Biochemist: The target is a bacterial methylated-DNA--[protein]-cysteine S-methyltransferase.

Target sequence: MTDFSEEVYATVQRIPRGRIINYGGVAALVGNPRAARGVGYALSHLPSGTDVPWWRVVNRRGGISTSRFTGTAQTQRAILESEGVEFDDLGHASFERFGWDPYAA

Starting nanobody, numbered sequentially along the chain: QVQLVESGGGLVQAGGSLRLSCAASGYTFSEIFVGWYRQAPGKERELVAGILVARDETYYADSVKGRFTISRDNAKNTVYLQMNSLKPEDTAVYYCAAIVTGEGMRLYWGQGTQVTVSS

Predicted complex (target, then binder):
């Protein structure tokens, strides 16, 4: 596990239930704003026994970027909905309503 | 290599109960989500119930809340779905599934077990 991946996991761990952030937002918070794809890689290679809330990270439109034929996308949406996140007819959740502000107290 | 084997399906009258089991083997590890999906004829497969393993948190689809209960026996590596107050609308093939990580996040499926609820 790299230093970057550890920083990603620690950052994602801070996301509260019912809140979302995009991959670029996580990249910015770990000090590497151009590394959004690296965030995706880290979240698809989670360590054993992890409780990192990987489902709370979405794409920049508020949608789920995985293929519609993988159960992972359906599972991610279902878990977010159980946390109170709402998706529109295009499959996008609003950052205005559900976005995590890591700088708010 | 992960293998998931479902059992417990069958024909039952409306209002009845069934308990599905999913035995897992061949793991080297890390389940991060285990759950049950179902697929009715002509419909897309949908998540019915699941467990976020490390947090031991459960998920239920709205259509089954209060009627279905998911549980896990770690010693037997088995996940259960207790289905009560069954309705004809619950008729489907039920699939056990697990999301694992390690060499990338992957979703594995069982072969499915038929549940038929007659009116």
């Amino acid at each position: 596990m790299t230093d970057f991946s550890e920083e990603v996991y620690a950052t994602v761990q801070r996301i509260p239930r019912g809140r979302i952030i995009n991959y670029g937002g996580v990249a910015a918070l770990v000090g590497n704003p151009r590394a959004a794809r690296g965030v995706g890689y880290a979240l698809s290679h989670l360590p054993s026994g992890t409780d990192v809330p990987w489902w709370r990270v979405v794409n920049r439109r508020g949608g789920i970027s995985t293929s519609r034929f993988t159960g992972t996308a359906q599972t991610q949406r279902a878990i977010l909905e159980s946390e109170g996140v709402e998706f529109d007819d295009l499959g996008h959740a609003s950052f205005e309503r559900f976005g995590w502000d890591p700088y708010a107290a | 290599q992960v293998q998931l084997v479902e059992s417990g399906g069958g024909l039952v009258q409306a209002g009845g109960s069934l308990r599905l089991s999913c035995a897992a083997s061949g793991y080297t590890f890390s389940e991060i989500f285990v759950g049950w999906y179902r697929q009715a004829p002509g419909k897309e497969r949908e998540l019915v119930a699941g467990i976020l393993v490390a947090r031991d948190e459960t998920y239920y689809a709205d259509s089954v809340k209060g009627r279905f209960t998911i549980s896990r026996d770690n010693a037997k590596n088995t996940v259960y779905l207790q289905m009560n107050s069954l309705k004809p609308e619950d008729t489907a093939v039920y699939y056990c599934a697990a999301i694992v990580t390690g060499e990338g996040m992957r979703l594995y499926w069982g072969q499915g077990t038929q549940v038929t609820v007659s009116s």

Structural biologist: All the structures and binding effects we discuss are computed predictions, not measurements.

Biochemist: The first step changes the nanobody's leucine 52 to tyrosine, in CDR2. What happens?

Structural biologist: Leu52 rests against target Trp55 and Ile79. Predicted binding is greatly reduced, and the variant has no reliable placement on the target. The larger ring probably does not fit there. The starting design remains the parent sequence.

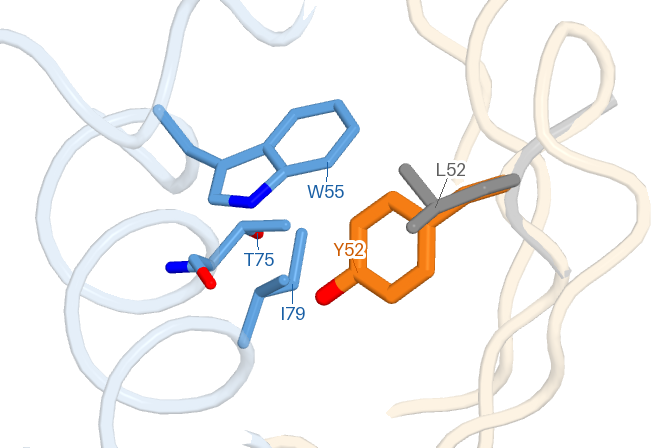
Leucine 52 to tyrosine, overlaid on the parent's pose near target Trp55 and Ile79, with the old side chain gray, the new orange and target residues blue. Dashes in these pictures mark polar contacts in a single prediction; the text counts only contacts that most of the models share.

Biochemist: What about serine 30 to asparagine, arginine 55 to aspartate and glutamate 103 to leucine, one in each CDR?

Structural biologist: Ser30 hydrogen-bonds to target Ser48, Arg55 bonds to the target's Asp51 backbone and lies against its Trp55, and Glu103 grazes its His45. Predicted binding is reduced. Asn30 and Leu103 make only faint contact, and Asp55 has no steady partner. A short, acidic side chain near target Asp51 is a plausible cause.

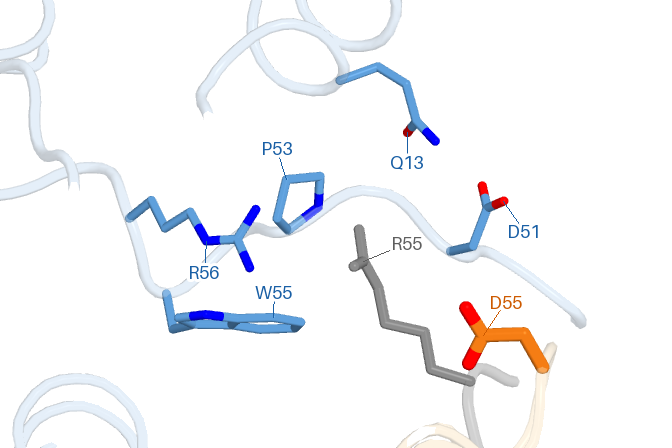
Arginine 55 to aspartate, with target Asp51, Trp55 and Arg56.

Biochemist: And alanine 54 to valine, in CDR2?

Structural biologist: Ala54 touches target Asp51. Predicted binding is essentially unchanged. Valine also reaches target Gly49 and Thr50, but the wider contact brings no clear benefit, so alanine stays.

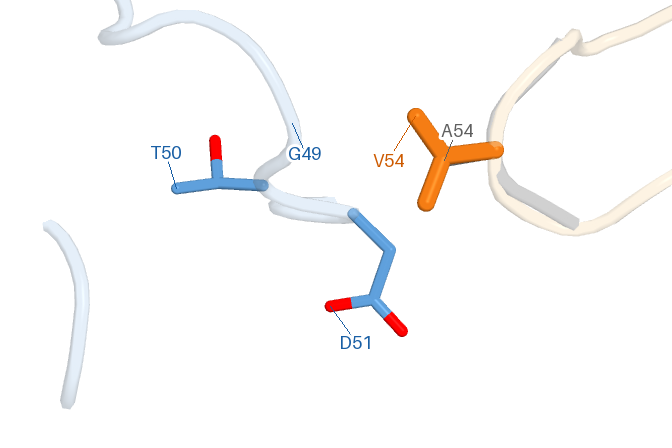
Alanine 54 to valine, beside target Gly49, Thr50 and Asp51.

Biochemist: How do serine 30 to leucine, tyrosine 59 to tryptophan and methionine 105 to leucine fare together?

Structural biologist: Ser30 bonds to target Ser48, and CDR2's Tyr59 covers target Ala78 and Ser82. CDR3's Met105 meets target Trp54 and pairs backbones with its Ser44. Here predicted binding is reduced. The new residues keep most of those neighbours, and binder Gly104 takes over the Ser44 bond, but binder Tyr37, Arg55 and Thr101 lose contacts. The bulky tryptophan may shift the fit.

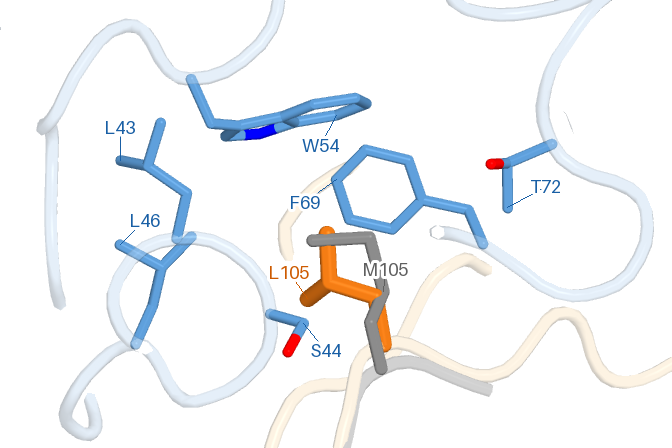
Methionine 105 to leucine, near target Ser44, Trp54 and Phe69.

Biochemist: Next come phenylalanine 33 to tyrosine, tyrosine 59 to serine, isoleucine 99 to leucine and glycine 102 to arginine.

Structural biologist: Phe33 in CDR1, Tyr59 and Ile99 in CDR3 line the target helix bearing Thr75, Ile79 and Ser82, while Gly102 skims target His45 and Leu46. Predicted binding is sharply reduced, with no dependable complex. Disrupted packing along that helix seems likely, though no single substitution can be blamed.

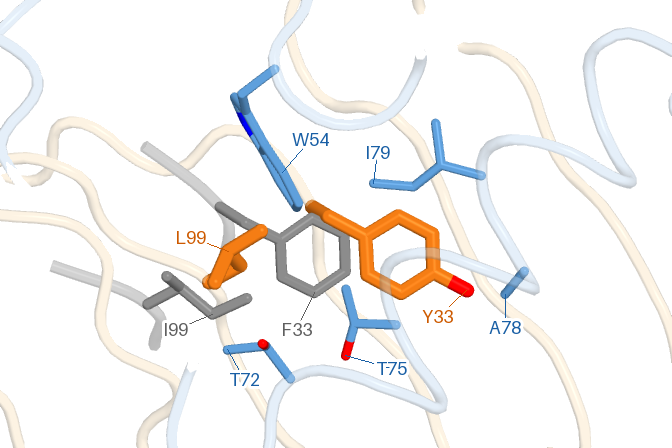
Isoleucine 99 to leucine and phenylalanine 33 to tyrosine, with target Trp54, Thr75 and Ile79.

Biochemist: What of serine 30 to asparagine, methionine 105 to leucine, arginine 106 to lysine and leucine 107 to glutamine?

Structural biologist: Ser30 meets target Ser48, Met105 its Ser44 and Trp54, and Leu107 its Gly71. Arg106 has no regular partner. Predicted binding is improved, and this becomes the parent sequence. Asn30 keeps the Ser48 bond, Leu105 adds target Leu46 and Phe69, and Lys106 brushes its Thr70 and Thr72. Gln107 and framework Tyr37 gain hydrogen bonds to target Thr75. An amide plausibly suits that polar spot better than leucine, but the credit belongs to the group.

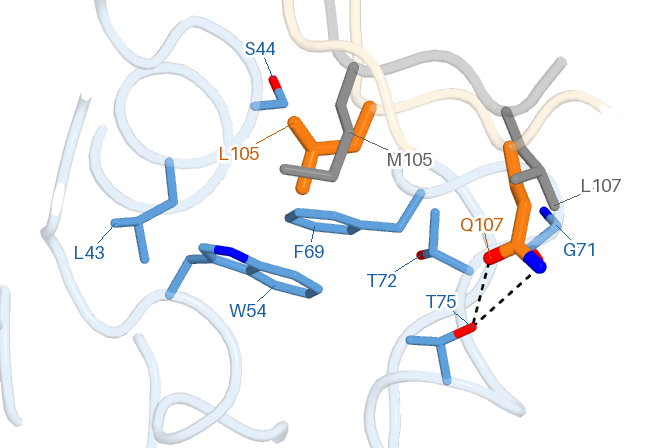
Methionine 105 to leucine and leucine 107 to glutamine, with target Trp54, Gly71 and Thr75.

Biochemist: On that parent, what follows from isoleucine 32 to threonine, leucine 52 to valine and glycine 102 to arginine?

Structural biologist: CDR1's Ile32 leans on target Trp54, Leu52 on its Trp55 and Ile79, and Gly102 just reaches its His45. Predicted binding is reduced. Thr32 adds a hydrogen bond to Trp54, Val52 keeps both neighbours, and Arg102 finds no lasting partner. These contacts do not explain the loss, although the shorter valine may fill its space less well.

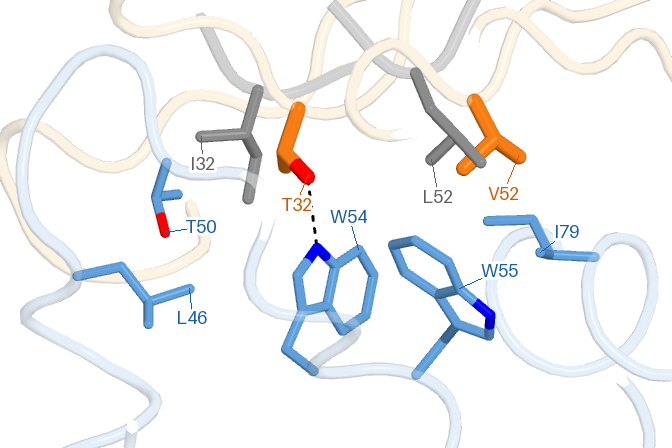
Leucine 52 to valine and isoleucine 32 to threonine, with target Trp54, Trp55 and Ile79.

Biochemist: And glycine 104 to proline, in CDR3?

Structural biologist: Gly104 shares a backbone hydrogen bond with target Ser44. This leaves predicted binding about unchanged. Proline gives up the bond but settles against target His45, perhaps an even trade. Glycine stays.

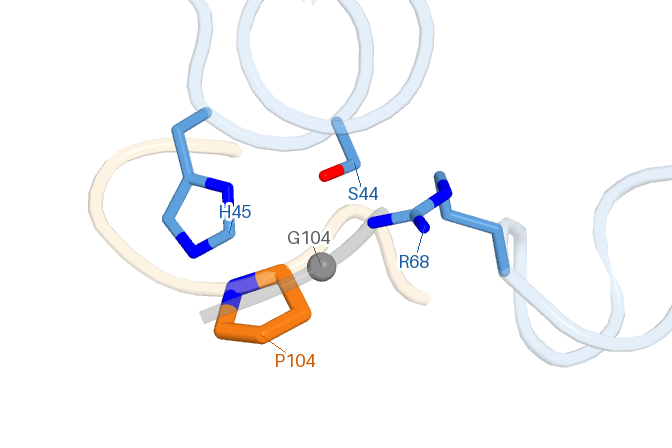
Glycine 104 to proline, near target Ser44 and His45.

Biochemist: Now take alanine 54 to serine, tyrosine 59 to phenylalanine, glycine 102 to valine and glutamine 107 to histidine.

Structural biologist: Ala54 touches target Asp51, Tyr59 its Ala78 and Ser82, Gly102 its His45 faintly, and Gln107 its Gly71 and Thr75. Predicted binding is strongly reduced. His107 bonds to target Thr72 instead of Thr75, Phe59 trades target Ala78 for Ile79, and binder Phe33 loses Ile79. That suggests a less favorable seating along the helix.

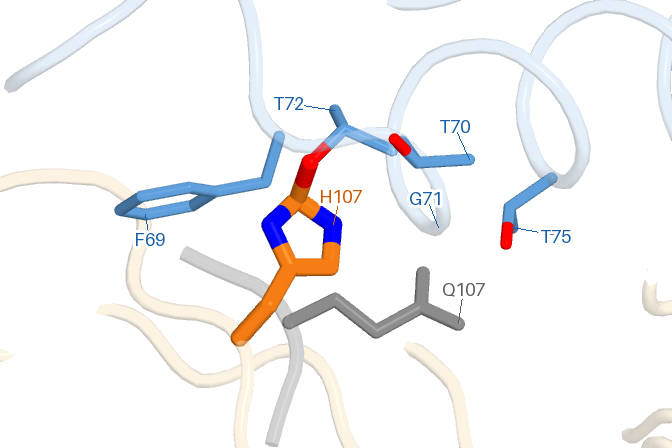
Glutamine 107 to histidine, with target Gly71, Thr72 and Thr75.

Biochemist: What about isoleucine 32 to tyrosine, phenylalanine 33 to tyrosine, leucine 52 to aspartate and tyrosine 59 to methionine?

Structural biologist: Together the old residues cover target Trp54, Trp55 and the helix face from Thr75 to Ser82. Predicted binding is greatly reduced, and no trustworthy arrangement emerges. Burying aspartate against hydrophobic groups is probably costly, and the tyrosines may add crowding.

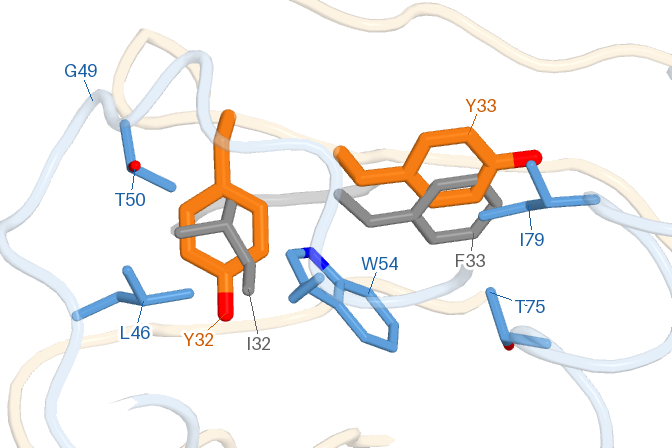
Isoleucine 32 to tyrosine and phenylalanine 33 to tyrosine, near target Trp54, Thr75 and Ile79.

Biochemist: And asparagine 30 to glycine alone?

Structural biologist: Asn30 hydrogen-bonds to target Ser48. Predicted binding is practically unchanged. Glycine hardly reaches Ser48, but the backbone of binder Phe29 bonds to it instead, so this side chain appears dispensable. The parent keeps asparagine.

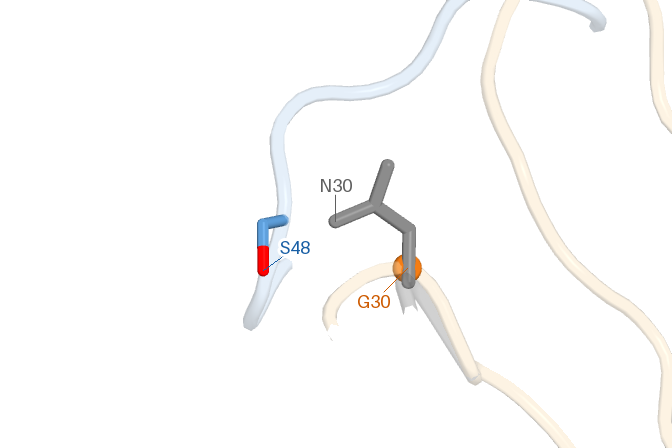
Asparagine 30 to glycine, beside target Ser48.

Biochemist: The next step combines asparagine 30 to isoleucine, phenylalanine 33 to leucine and arginine 55 to tyrosine.

Structural biologist: Asn30 contacts target Ser48, Phe33 its Thr75 and Ile79, and Arg55 its Asp51 and Trp55. Predicted binding is severely reduced, leaving the placement uncertain. Since position 30 tolerates glycine, I suspect the loss of the phenylalanine ring or the arginine.

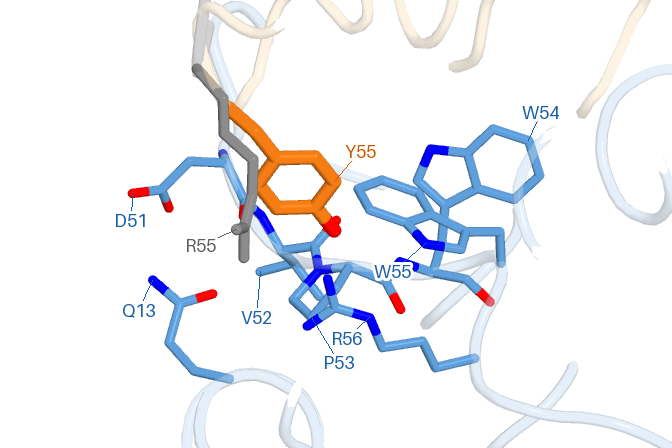
Arginine 55 to tyrosine, overlaid on the parent's pose near target Asp51, Pro53 and Trp55.

Biochemist: How about asparagine 30 to glutamine, isoleucine 99 to proline, threonine 101 to leucine and leucine 105 to alanine?

Structural biologist: Asn30 bonds to target Ser48 and Thr101 to the target's Leu46 backbone, while Ile99 and Leu105 both press against its Trp54. Predicted binding is much reduced, with no reliable contacts to inspect. Proline may distort CDR3, while leucine lacks threonine's hydroxyl and alanine offers little hydrophobic surface.

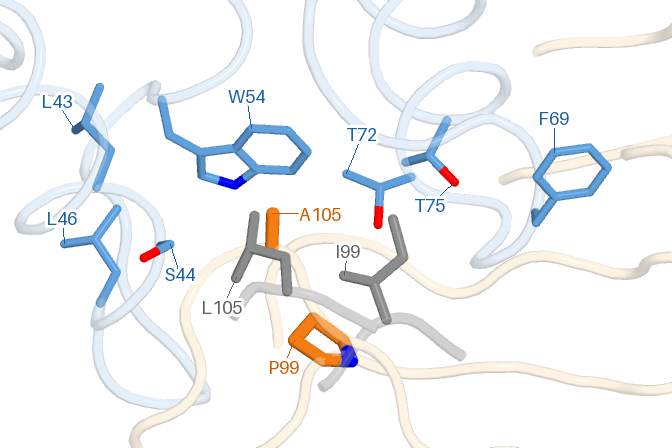
Leucine 105 to alanine and isoleucine 99 to proline, with target Leu46, Trp54 and Thr72.

Biochemist: And asparagine 30 to isoleucine, arginine 55 to lysine, isoleucine 99 to asparagine and glycine 104 to alanine?

Structural biologist: Asn30, Arg55 and Gly104 hydrogen-bond to target Ser48, Asp51 and Ser44 respectively, and Ile99 nestles among target Trp54, Thr72 and Thr75. Again predicted binding is greatly reduced, without a convincing complex. A polar amide in isoleucine's place is one possible cause.

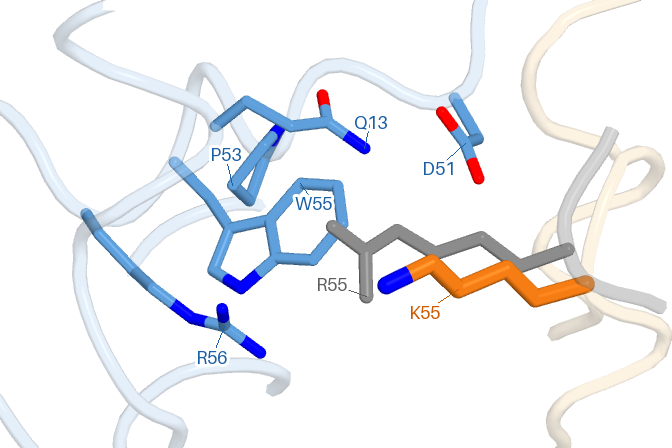
Arginine 55 to lysine, near target Asp51, Trp55 and Arg56.

Biochemist: What happens with glutamate 31 to phenylalanine, isoleucine 32 to threonine and glycine 102 to arginine?

Structural biologist: CDR1's Glu31 has no stable contact, Ile32 touches target Trp54, and Gly102 grazes its His45. Predicted binding is improved, and all three enter the parent sequence. Thr32 hydrogen-bonds to Trp54 while still lying against it, Arg102 skims target Ser44 to Leu46, and binder Leu105 and Gln107 gain backbone bonds to target Thr72. Thr32 and Arg102 also appear in the unfavorable step with Val52, so keeping Leu52, adding Phe31 or both may make the difference. Phe31 has no steady contact to explain a role.

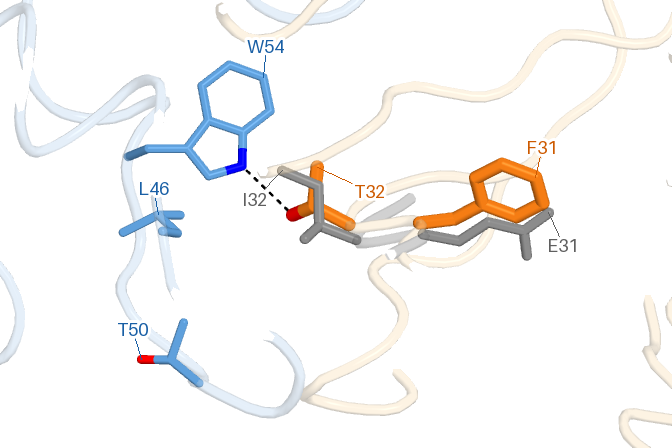
Isoleucine 32 to threonine and glutamate 31 to phenylalanine, with target Leu46, Thr50 and Trp54.

Biochemist: And glutamate 57 to alanine, in CDR2?

Structural biologist: In this parent, Glu57 only brushes target Arg17. Predicted binding is improved, so alanine is carried forward. It makes no persistent contact, and binder Thr101 loses a hydrogen bond to target Leu46, so the contacts do not explain the gain. Removing a poorly paired charge may help.

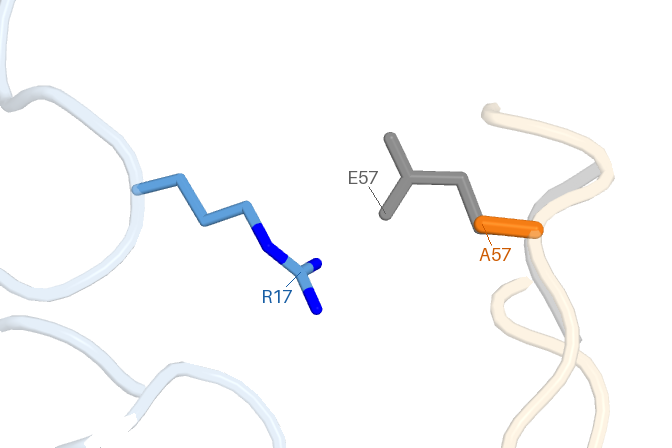
Glutamate 57 to alanine, beside target Arg17.

Biochemist: What of phenylalanine 33 to leucine, alanine 54 to leucine, isoleucine 99 to valine and lysine 106 to arginine?

Structural biologist: Phe33 and Ile99 both meet target Thr75, Ala54 touches its Asp51, and Lys106 now rests on its Thr70. Predicted binding is sharply reduced, and the nanobody cannot be placed with confidence. Smaller side chains at 33 and 99 may leave gaps, though neither substitution is tested alone.

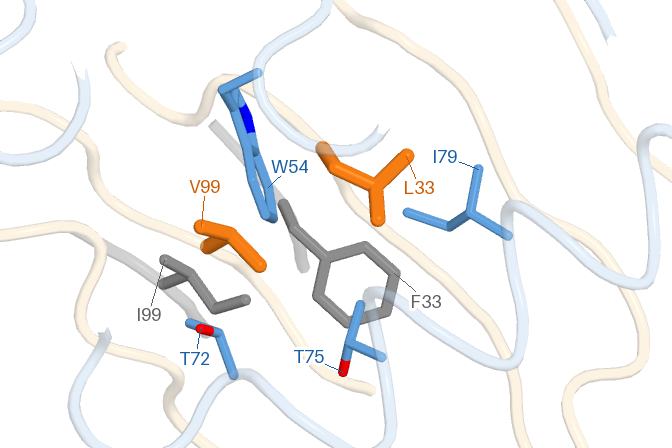
Isoleucine 99 to valine and phenylalanine 33 to leucine, with target Trp54, Thr75 and Ile79.

Biochemist: And valine 100 to arginine, in CDR3?

Structural biologist: Val100 has no consistent target contact. Predicted binding is roughly unchanged, presumably because arginine finds none either. Valine stays.

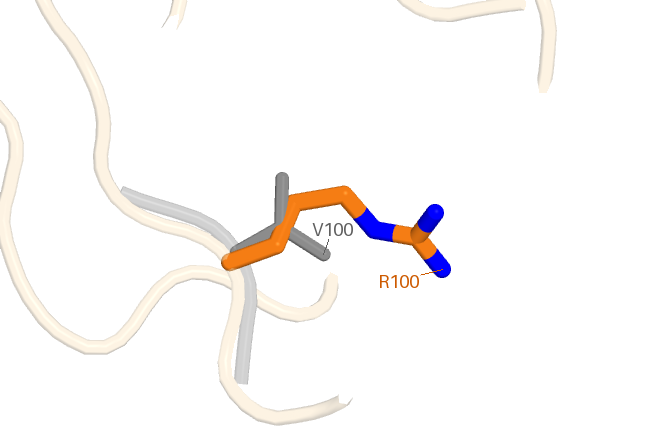
Valine 100 to arginine, with no target residue near enough to draw.

Biochemist: Which design is best overall?

Structural biologist: The current parent, carrying Asn30, Phe31, Thr32, Ala57, Arg102, Leu105, Lys106 and Gln107. Its predicted binding is greatly improved over the start, and its interface is modelled with confidence.

Final sequence: QVQLVESGGGLVQAGGSLRLSCAASGYTFNFTFVGWYRQAPGKERELVAGILVARDATYYADSVKGRFTISRDNAKNTVYLQMNSLKPEDTAVYYCAAIVTREGLKQYWGQGTQVTVSS

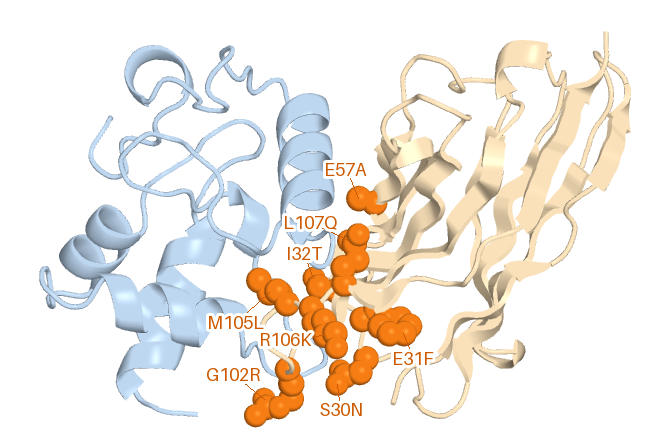
The final complex, with the target pale blue, the nanobody pale orange and side chains that differ from the start as orange spheres.

Biochemist: So what does this target want from a binder?

Structural biologist: The predictions favor closely fitted hydrophobic side chains over the target's Trp54, Trp55 and Thr75 helix: the binder's aromatic Phe33 and Tyr59 and aliphatic Leu52, Ile99 and Leu105. Of these, only position 52 is tested alone.

Around them, the models favor polar partners: Thr32 for target Trp54, Gln107 for its Thr75, and Arg55, which ends in a salt bridge with its Asp51. Framework Tyr37 and Arg45 bond to target Thr75 and Gln74, and the CDR3 backbone bonds to target Ser44, Leu46 and Thr72. Binder position 57 does better with alanine than glutamate, while 30, 54, 100 and 104 each tolerate the one substitution tried there alone.

The predictions argue against tyrosine at 52 and, less certainly, against shrinking or charging that residue or replacing Phe33, Arg55, Tyr59 or Ile99, even conservatively.